# A nanobody on the surface of toxin HigB-2

The nanobody covers a patch of the bacterial toxin HigB-2 that takes in a strand and helix near the N-terminus, neighboring strands, a loop and part of the C-terminal helix. All the structures and effects described here are model-based predictions, and none has been tested experimentally.

Target sequence: MTREFIGLPEFLNRWYKAGLNDNDLCELELYLCKYPEKGVLIKGTDGLRKIRWKRESKGKSGGMRVLYVDFLYFEKIYLISVYTKSDKANISNREKKDIKKLIELLKNELERKRIK

Starting nanobody: EVQLVESGGGLVQAGGSLRLSCAASGFTFIIAYLTWYRQAPGKEREWVAAIGPFGITEYADSVKGRFTISRDNSKNTVYLQMNSLKPEDTAVYYCNVNTPRERYSTDPYWGQGTQVTVSS

A model of the two together, with the target as the first chain:
């Protein structure tokens, strides 16, 4: 399956700040195109998924967490954020509610564009 | 029309504290990645701190342990608590947000800035 990828500002800023480059981003895109459902679905968000992603420093335990949303019907993946375990241990209930609102806004925008 | 308005700057002695505020409008605040920058006279604008929608914070090494960024989504406001201020922290402080444009690009927006002056 193909997907169009959209990177939100937090994802973009944190990706490059972590020393990851465009080749690393291409690897992530290829993985998510092949396995869009492999990320753990975060309850209470209606679509937020989390995967563990390797660093160039080559440690699984030192890896990143990538948050994304797959809108299968629209063939789009939104890259929401990326972080390490030391940056953030858990996503709070308040944050889950805020992300649910984001996902609803994104879905509504995609539906509006399709109705033409 | 994105608007960012900084406040809270002033003159303070070394070792003192200030709290900067940035009131925001014209974009969806709860999903925003918000950043403070500063610029001293004759120098390039320098990244200081950032906070994302998940509460993850980042700091420049020069301010780590002294500055704390925070946000209040009910007030559409981001804050910078600056403690143990040094003369080197003297600068105009700017609030910044980048909004998504397409795919992997964004559009930047800046406030007018607020002056912080730290005397020895």
């Amino acid at each position: 399956m193909t997907r169009e990828f959209i990177g939100l500002p937090e994802f973009l800023n944190r990706w490059y700040k972590a020393g990851l480059n465009d080749n690393d981003l291409c690897e992530l895109e290829l993985y998510l195109c092949k396995y869009p459902e492999k990320g753990v679905l975060i309850k209470g968000t209606d679509g937020l998924r989390k995967i563990r992603w390797k660093r160039e420093s080559k440690g699984k335990s030192g890896g990143m967490r990538v948050l994304y949303v797959d809108f299968l019907y629209f063939e789009k993946i939104y890259l929401i954020s990326v972080y390490t375990k030391s940056d953030k241990a858990n996503i709070s209930n308040r944050e889950k509610k805020d992300i649910k609102k984001l996902i609803e806004l994104l879905k509504n925008e995609l539906e509006r564009k399709r109705i033409k | 029309e994105v608007q960012l308005v900084e406040s809270g700057g002033g003159l303070v002695q070394a070792g003192g504290s200030l709290r900067l505020s940035c009131a925001a409008s014209g974009f969806t605040f709860i999903i925003a990645y918000l950043t403070w920058y500063r610029q001293a006279p004759g120098k390039e604008r320098e990244w200081v701190a950032a906070i994302g929608p998940f509460g993850i914070t980042e700091y420049a090494d020069s301010v780590k342990g002294r500055f704390t960024i925070s946000r209040d989504n009910s007030k559409n406001t981001v804050y910078l608590q600056m403690n143990s201020l040094k003369p080197e922290d003297t600068a105009v402080y700017y609030c910044n947000v980048n909004t998504p444009r397409e795919r992997y690009s964004t559009d930047p927006y800046w406030g007018q800035g607020t002056q912080v002056t730290v005397s020895s």

Residues are numbered sequentially along each chain, not by an antibody scheme. Mutations are always in the binder, and each trial is made on, and compared with, the best design so far, which I call the template.

## CDR3 and the toxin's N-terminal region

Trial 1 combines Y33N, Y104Q and T106I. Y33, in CDR1, lies against the toxin's P9, E10 and N13. In CDR3, Y104 nestles among the toxin's F5, G7, L12, L25, E29 and L79 and hydrogen-bonds to E29, while T106 grazes P9 and L12. For this binder, the combination is predicted to hinder binding severely. No reliable pose emerges. Losing both aromatic rings is a plausible cause, but the mutations cannot be separated.

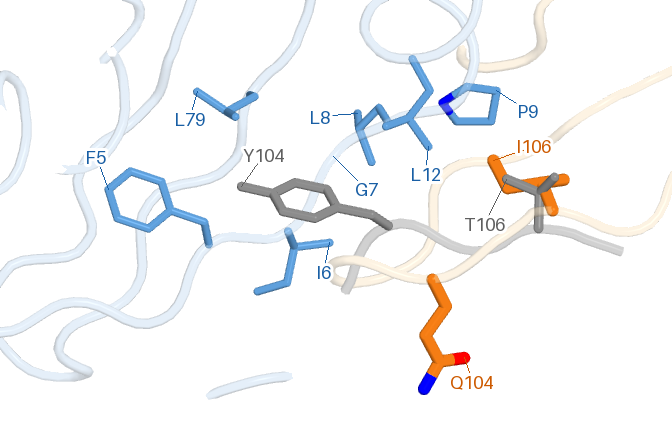
Y104Q and T106I laid onto the template's pose near the toxin's F5, P9 and L12, with old side chains gray, new ones orange and target residues blue. The close-ups each come from a single predicted structure, whose polar contacts are dashed; some don't hold up in repeat predictions, and the text doesn't count them.

Trial 2 tests T106R alone, replacing the threonine that brushes the toxin's P9 and L12. Here the mutation lowers predicted binding. The arginine packs against both residues and hydrogen-bonds to N13, so the contacts do not explain the loss. A fuller-looking interface need not be a better one.

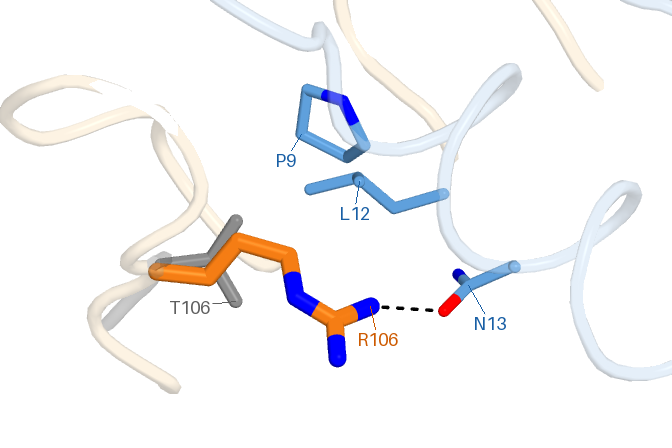
T106R beside the toxin's P9, L12 and N13.

## Position 56 in CDR2

Trial 3 is I56T, at an isoleucine that rests on the toxin's R14, Y83 and K88. Relative to the template, it makes the predicted interaction much weaker. Threonine only skims R14 and K88, and new contacts from binder F54 to E10 and binder R103 to E4 do not compensate. Arginine and lysine have long aliphatic stems, so this charged-looking patch probably needs a nonpolar partner.

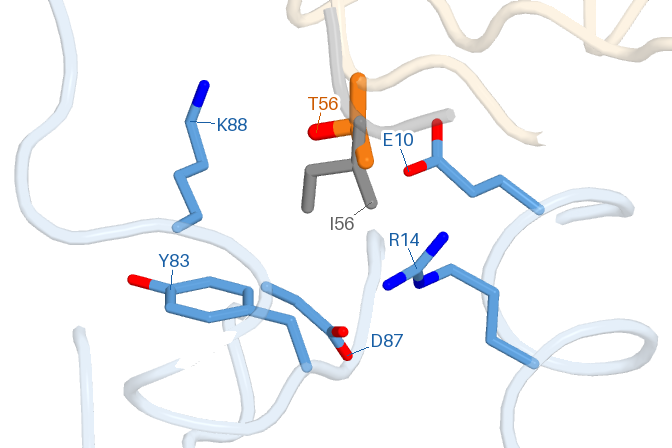
I56T with the toxin's R14, Y83 and K88.

Trial 4, I56G, removes that same side chain from the toxin's R14, Y83 and K88 altogether. The computed verdict is strongly destabilizing for binding. The binder has no dependable placement, which fits a need for hydrophobic bulk, although glycine may also loosen the loop.

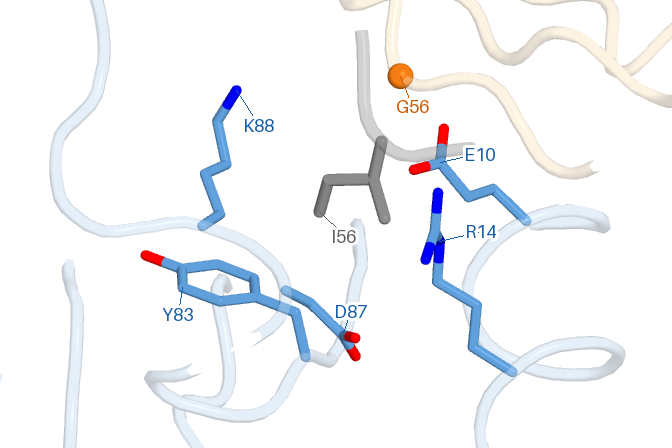
I56G near the toxin's R14, Y83 and K88.

## The aromatic contacts and their neighbors

Trial 5, Y104W, enlarges the ring that sits between the toxin's F5, L12, L25 and L79 and hydrogen-bonds to E29. The mutation is predicted to be unfavorable for binding. Tryptophan keeps the same packing partners, and binder R103 picks up E4, but the bond to E29 is gone. The site seems to value tyrosine's hydroxyl along with its ring.

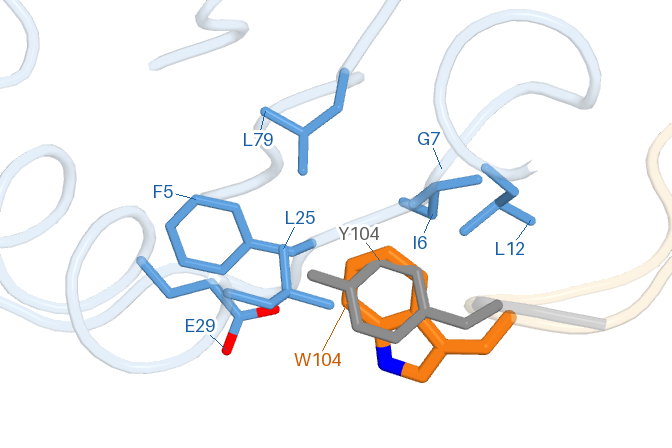
Y104W among the toxin's F5, L12, L25, E29 and L79.

Trial 6 brings together Y33F, G52Y and E58Q. Y33 covers the toxin's P9, E10 and N13, G52 just reaches E10, and E58 forms a salt bridge with R14. The binder bearing these mutations is expected to engage the target far less tightly than the template does. Its pose is uncertain. A tyrosine may not fit in the glycine's place, and glutamine cannot make the salt bridge, but neither explanation is tested separately.

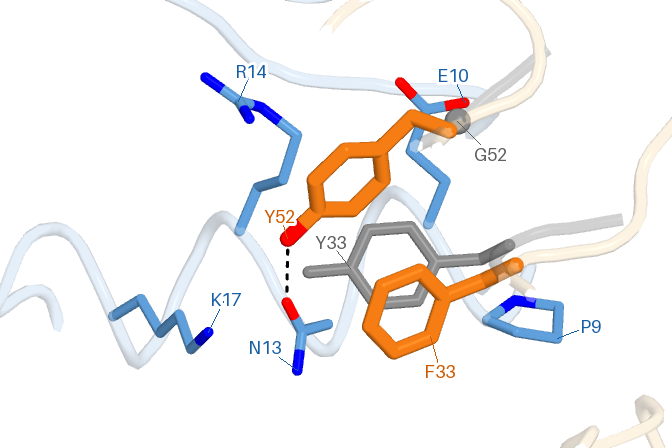
Y33F and G52Y by the toxin's P9, E10, N13 and R14.

Trial 7 is F54Y in CDR2. The phenylalanine occupies a pocket lined by the toxin's L48, L67, I80, S81, K88 and I99, and its backbone hydrogen-bonds to K88. For this binder, the added hydroxyl hinders binding in the model. Tyrosine loses L48, I80 and the backbone bond. Elsewhere, binder Y33 gains a hydrogen bond to N13 and Y104 loses F5. The largely nonpolar pocket probably accommodates a polar tip poorly.

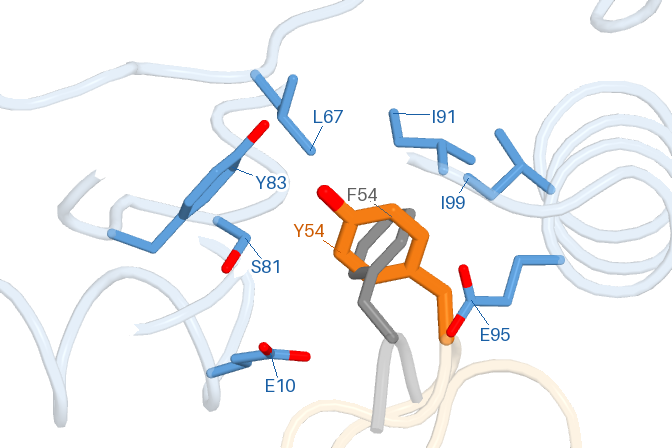
F54Y with the toxin's L67, S81, Y83 and I99.

Trial 8, Y33K, replaces the ring lying on the toxin's P9, E10 and N13. Here predicted binding holds steady. Lysine gives up that packing and forms a salt bridge with E10, apparently an even trade. With no gain, the template keeps its tyrosine.

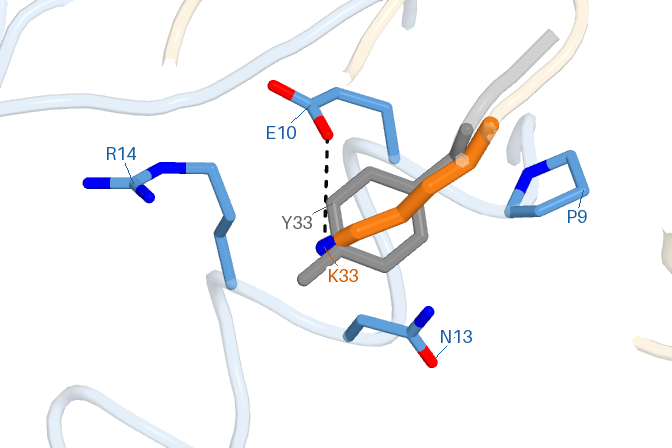
Y33K beside the toxin's P9, E10 and N13.

Trial 9 combines I31L, Y33T and R103F. I31 touches the toxin's L102, Y33 covers P9, E10 and N13, and R103 makes a main-chain hydrogen bond with the backbone of G7. Relative to the template, the modelled interaction becomes much weaker. There is no trustworthy pose to inspect. Threonine offers neither tyrosine's surface nor lysine's charge, though the other mutations may matter as much.

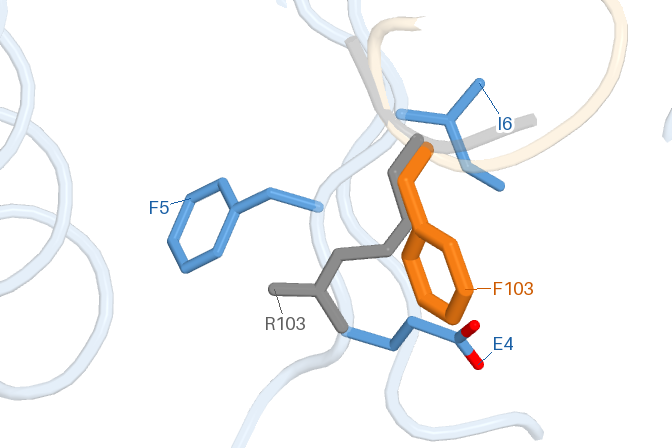
R103F next to the toxin's E4, F5 and I6.

Trial 10 applies Y33T, I56T and Y104W, altering the contacts with the toxin's P9 to N13 stretch, its R14, Y83 and K88 patch, and its site around L12 and E29, respectively. The set is predicted to destabilize binding greatly. The model finds no convincing placement. I56T and Y104W each fare poorly alone, so the result tells us little about Y33T.

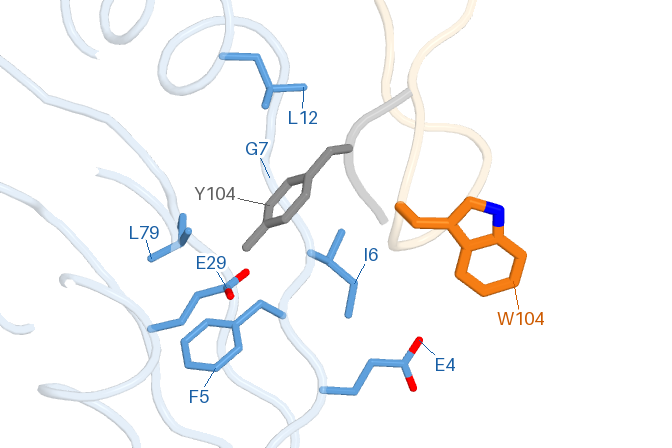
Y104W laid onto the template's pose near the toxin's F5, L12, E29 and L79.

## CDR2 and the surface around the toxin's E10 and I99

Trial 11, F54D, puts an acid in place of the ring that packs against the toxin's L48, L67, I80 and I99. It is computed to be unfavorable for binding. Aspartate retains only I99, loses the backbone bond to K88 and sits close to the like-charged E10, while binder I30 picks up L105. Lost hydrophobic packing and repulsion probably both contribute.

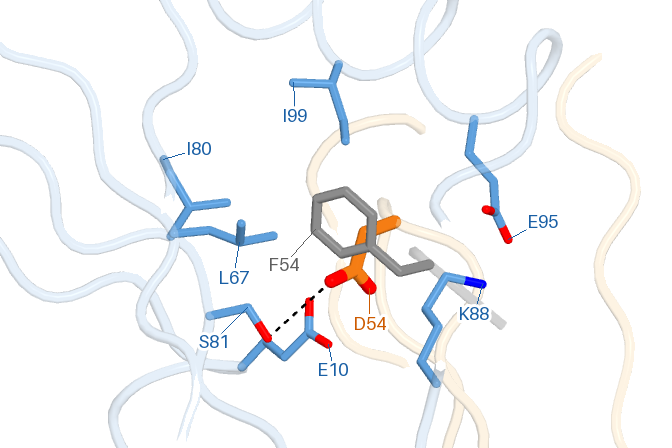
F54D with the toxin's E10, L67, K88 and I99.

Trial 12 combines F54V, E58L and Y104G, changing the ring in the toxin's L67 and I99 pocket, the salt bridge to R14 and the tyrosine bonded to E29. This binder is predicted to engage the target much less tightly than the template. V54 reaches only L67 and I99, L58 lies on R14 and K17 without a charge to pair, and G104 scarcely meets G7 and L12. Binder R103 also loses its backbone bond to G7. New contacts from binder P53 to L102 and T57 to R14 apparently cannot offset so much lost at once.

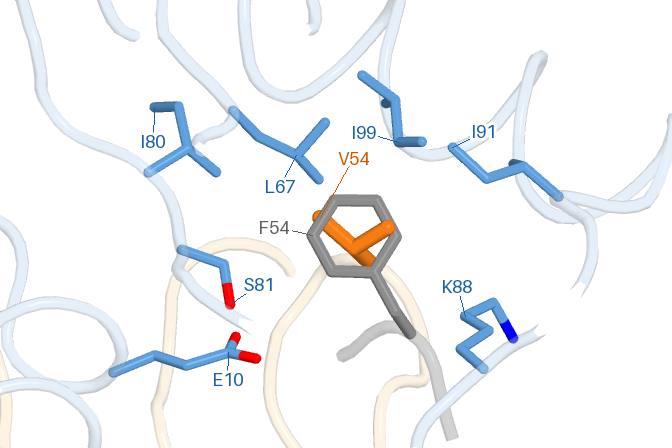
F54V near the toxin's L67, I80 and I99.

Trial 13 joins Y33K with G52N and N98L. Y33 rests on the toxin's P9, E10 and N13, while G52 and the CDR3 residue N98 lightly touch E10 and P9, respectively. For this binder, the mutations sharply hinder predicted binding. No pose is well defined. Since Y33K is neutral alone, suspicion falls on the other mutations or on the combination. Both trials that replace G52 fare very poorly, hinting at little room there, but neither isolates it.

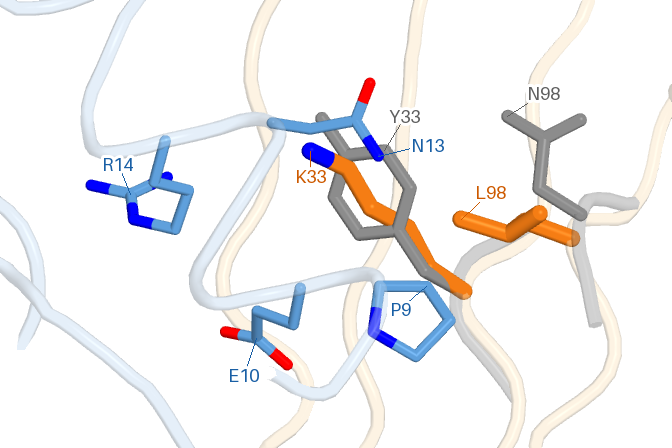
Y33K and N98L laid onto the template's pose by the toxin's P9, E10 and N13.

Trial 14 is P53I, at a proline that packs against the toxin's E10. Here the mutation raises predicted binding, and the variant becomes the template. Isoleucine keeps the packing and adds a backbone hydrogen bond to E10, while the neighboring F54 gains the toxin's Y83. Proline has no amide hydrogen to donate, so freeing that backbone group is a likely reason for the gain.

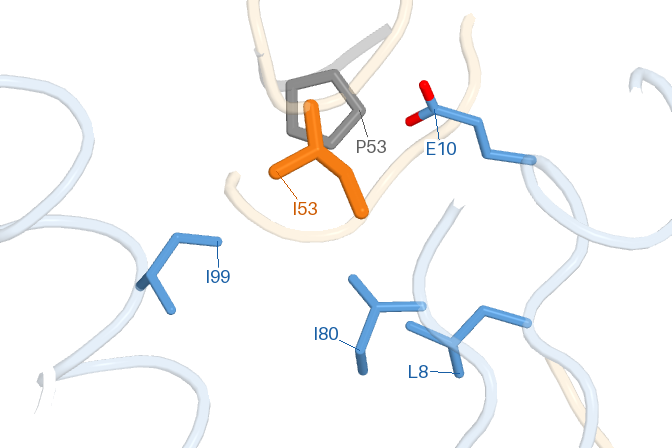
P53I with the toxin's L8, E10, I80 and I99.

Trial 15 makes F54L on this template, where the ring touches the toxin's L48, L67, I80, S81, Y83, K88, I91 and I99. The predicted interaction is neither stronger nor weaker. Leucine keeps L67, Y83, K88, I91 and the backbone bond to K88, and binder I53 now reaches L102. Set beside the tyrosine and aspartate results, this suggests that the pocket cares more about hydrophobicity than aromaticity. The template is unchanged.

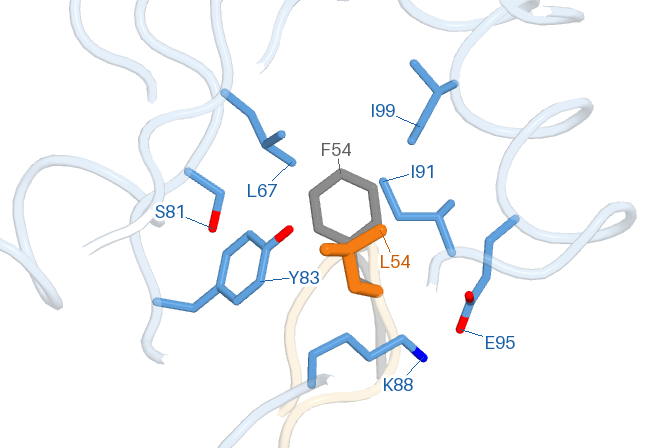
F54L among the toxin's L67, Y83, K88 and I91.

## Charged residues around the rim

Trial 16 combines I56D, E58D and R103K. In the template, I56 lies on the toxin's R14, Y83, D87 and K88, E58 pairs with R14 and K17, and R103 bonds to the backbone of G7. The computed effect is destabilizing for binding. D58 and K103 preserve those interactions, and K103 adds a salt bridge to E29. D56 pairs with K88 and makes a backbone bond to R14, but leaves Y83 and approaches the acidic E10. Binder F54 also loses Y83, and P100 loses L8. The new ion pairs seem not to repay the lost packing.

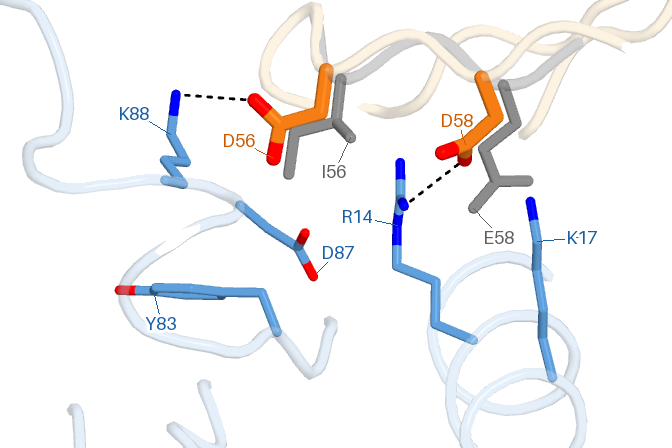
I56D and E58D facing the toxin's R14, K17, Y83 and K88.

Trial 17 isolates E58D, shortening the acid that bridges to the toxin's R14 and K17. It is neutral for predicted binding and is not carried forward. Aspartate keeps R14 and gives up K17, so the K17 bridge appears dispensable. This mutation by itself is unlikely to account for the previous result.

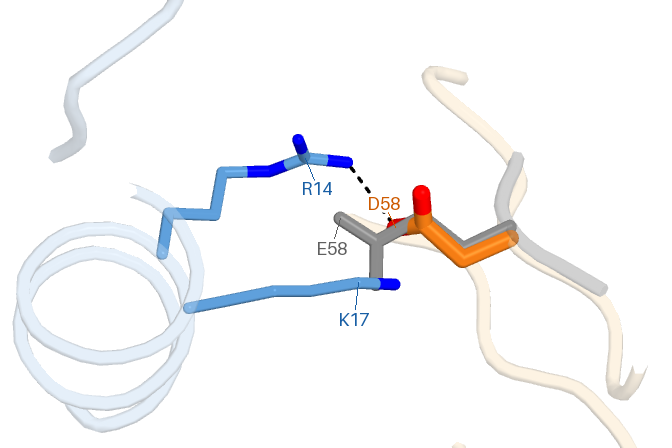
E58D opposite the toxin's R14 and K17.

Trial 18 brings in I30R, F54L and N98Q. I30, in CDR1, packs on the toxin's K101 and L102, F54 fills the pocket by L67, Y83 and I99, and N98 touches P9. The binder bearing these mutations is predicted to engage the target more tightly than the template, and all three are carried forward.

R30 forms a salt bridge with the toxin's D98, despite lying near the like-charged K101. L54 contacts Y83, K88, I91 and E95 and keeps its backbone bond, while Q98 stays on P9. Binder W47, I53 and Y104 gain contact with the toxin's K17, D98 and I6, respectively, and E58 loses its bridge to K17. Because F54L is neutral alone, the new salt bridge is an attractive explanation, but N98Q or the combination could be responsible.

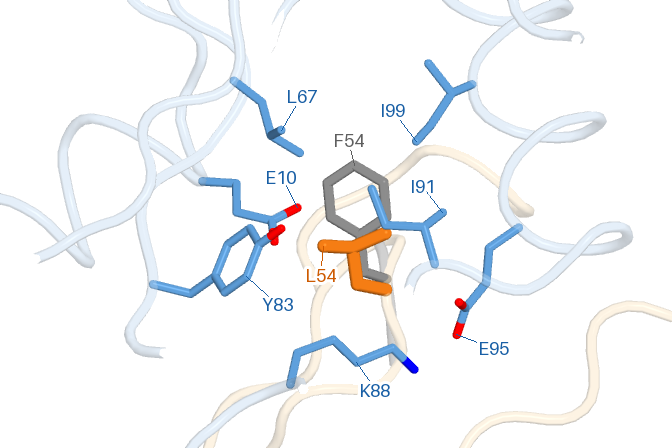
F54L with the toxin's Y83, K88, I91 and E95.

Trial 19 tests I56D alone on this template, where the isoleucine still covers the toxin's R14, Y83, D87 and K88. For this binder, it is predicted to hinder binding greatly. Aspartate bridges to R14 but gives up the packing and lies near E10. Binder I53 loses the toxin's D98 and I99, and L54 trades Y83 for I99, although E58 regains K17. As with threonine and glycine, the likely problem is the missing hydrophobic side chain, here compounded by repulsion.

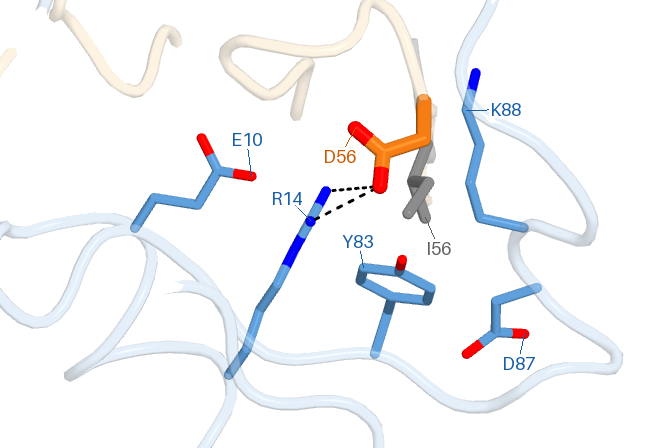
I56D with the toxin's E10, R14, Y83, D87 and K88.

## What this surface asks of a binder

The best design overall comes from trial 18 and carries I30R, P53I, F54L and N98Q. It is predicted to bind far better than the starting nanobody, with a confidently modelled interface.

Final nanobody: EVQLVESGGGLVQAGGSLRLSCAASGFTFRIAYLTWYRQAPGKEREWVAAIGILGITEYADSVKGRFTISRDNSKNTVYLQMNSLKPEDTAVYYCNVQTPRERYSTDPYWGQGTQVTVSS

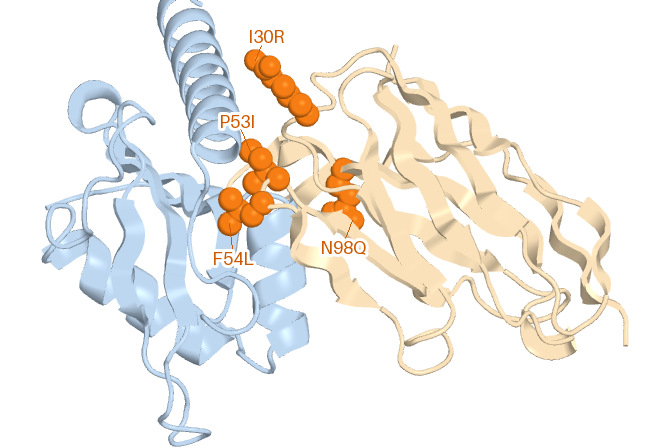
The final complex, with the toxin pale blue, the binder pale orange and the side chains that differ from the start as orange spheres.

The predictions favor a hydrophobic CDR2. Binder position 56 does best with isoleucine across the toxin's R14, Y83 and K88, and position 54 takes phenylalanine or leucine with a backbone bond to K88. At 53, isoleucine is preferred to proline, probably because its backbone can bond to the toxin's E10. In CDR3, they favor tyrosine at 104, with its ring in the nonpolar site and its hydroxyl available to the toxin's E29, beside the backbone bond from binder R103 to G7.

The rim allows more choice. Binder position 33 accepts tyrosine or lysine against the toxin's E10, and 58 accepts either acid opposite R14. Arginine at 30, facing the toxin's D98, and glutamine at 98 are favored only as part of a set.

The predictions argue against small or polar residues at binder position 56, tyrosine or aspartate at 54, tryptophan at 104 and arginine at 106, and more tentatively against replacing G52. In particular, they disfavor trading CDR2's hydrophobic packing for an acid near the toxin's E10, even when that acid finds a salt bridge.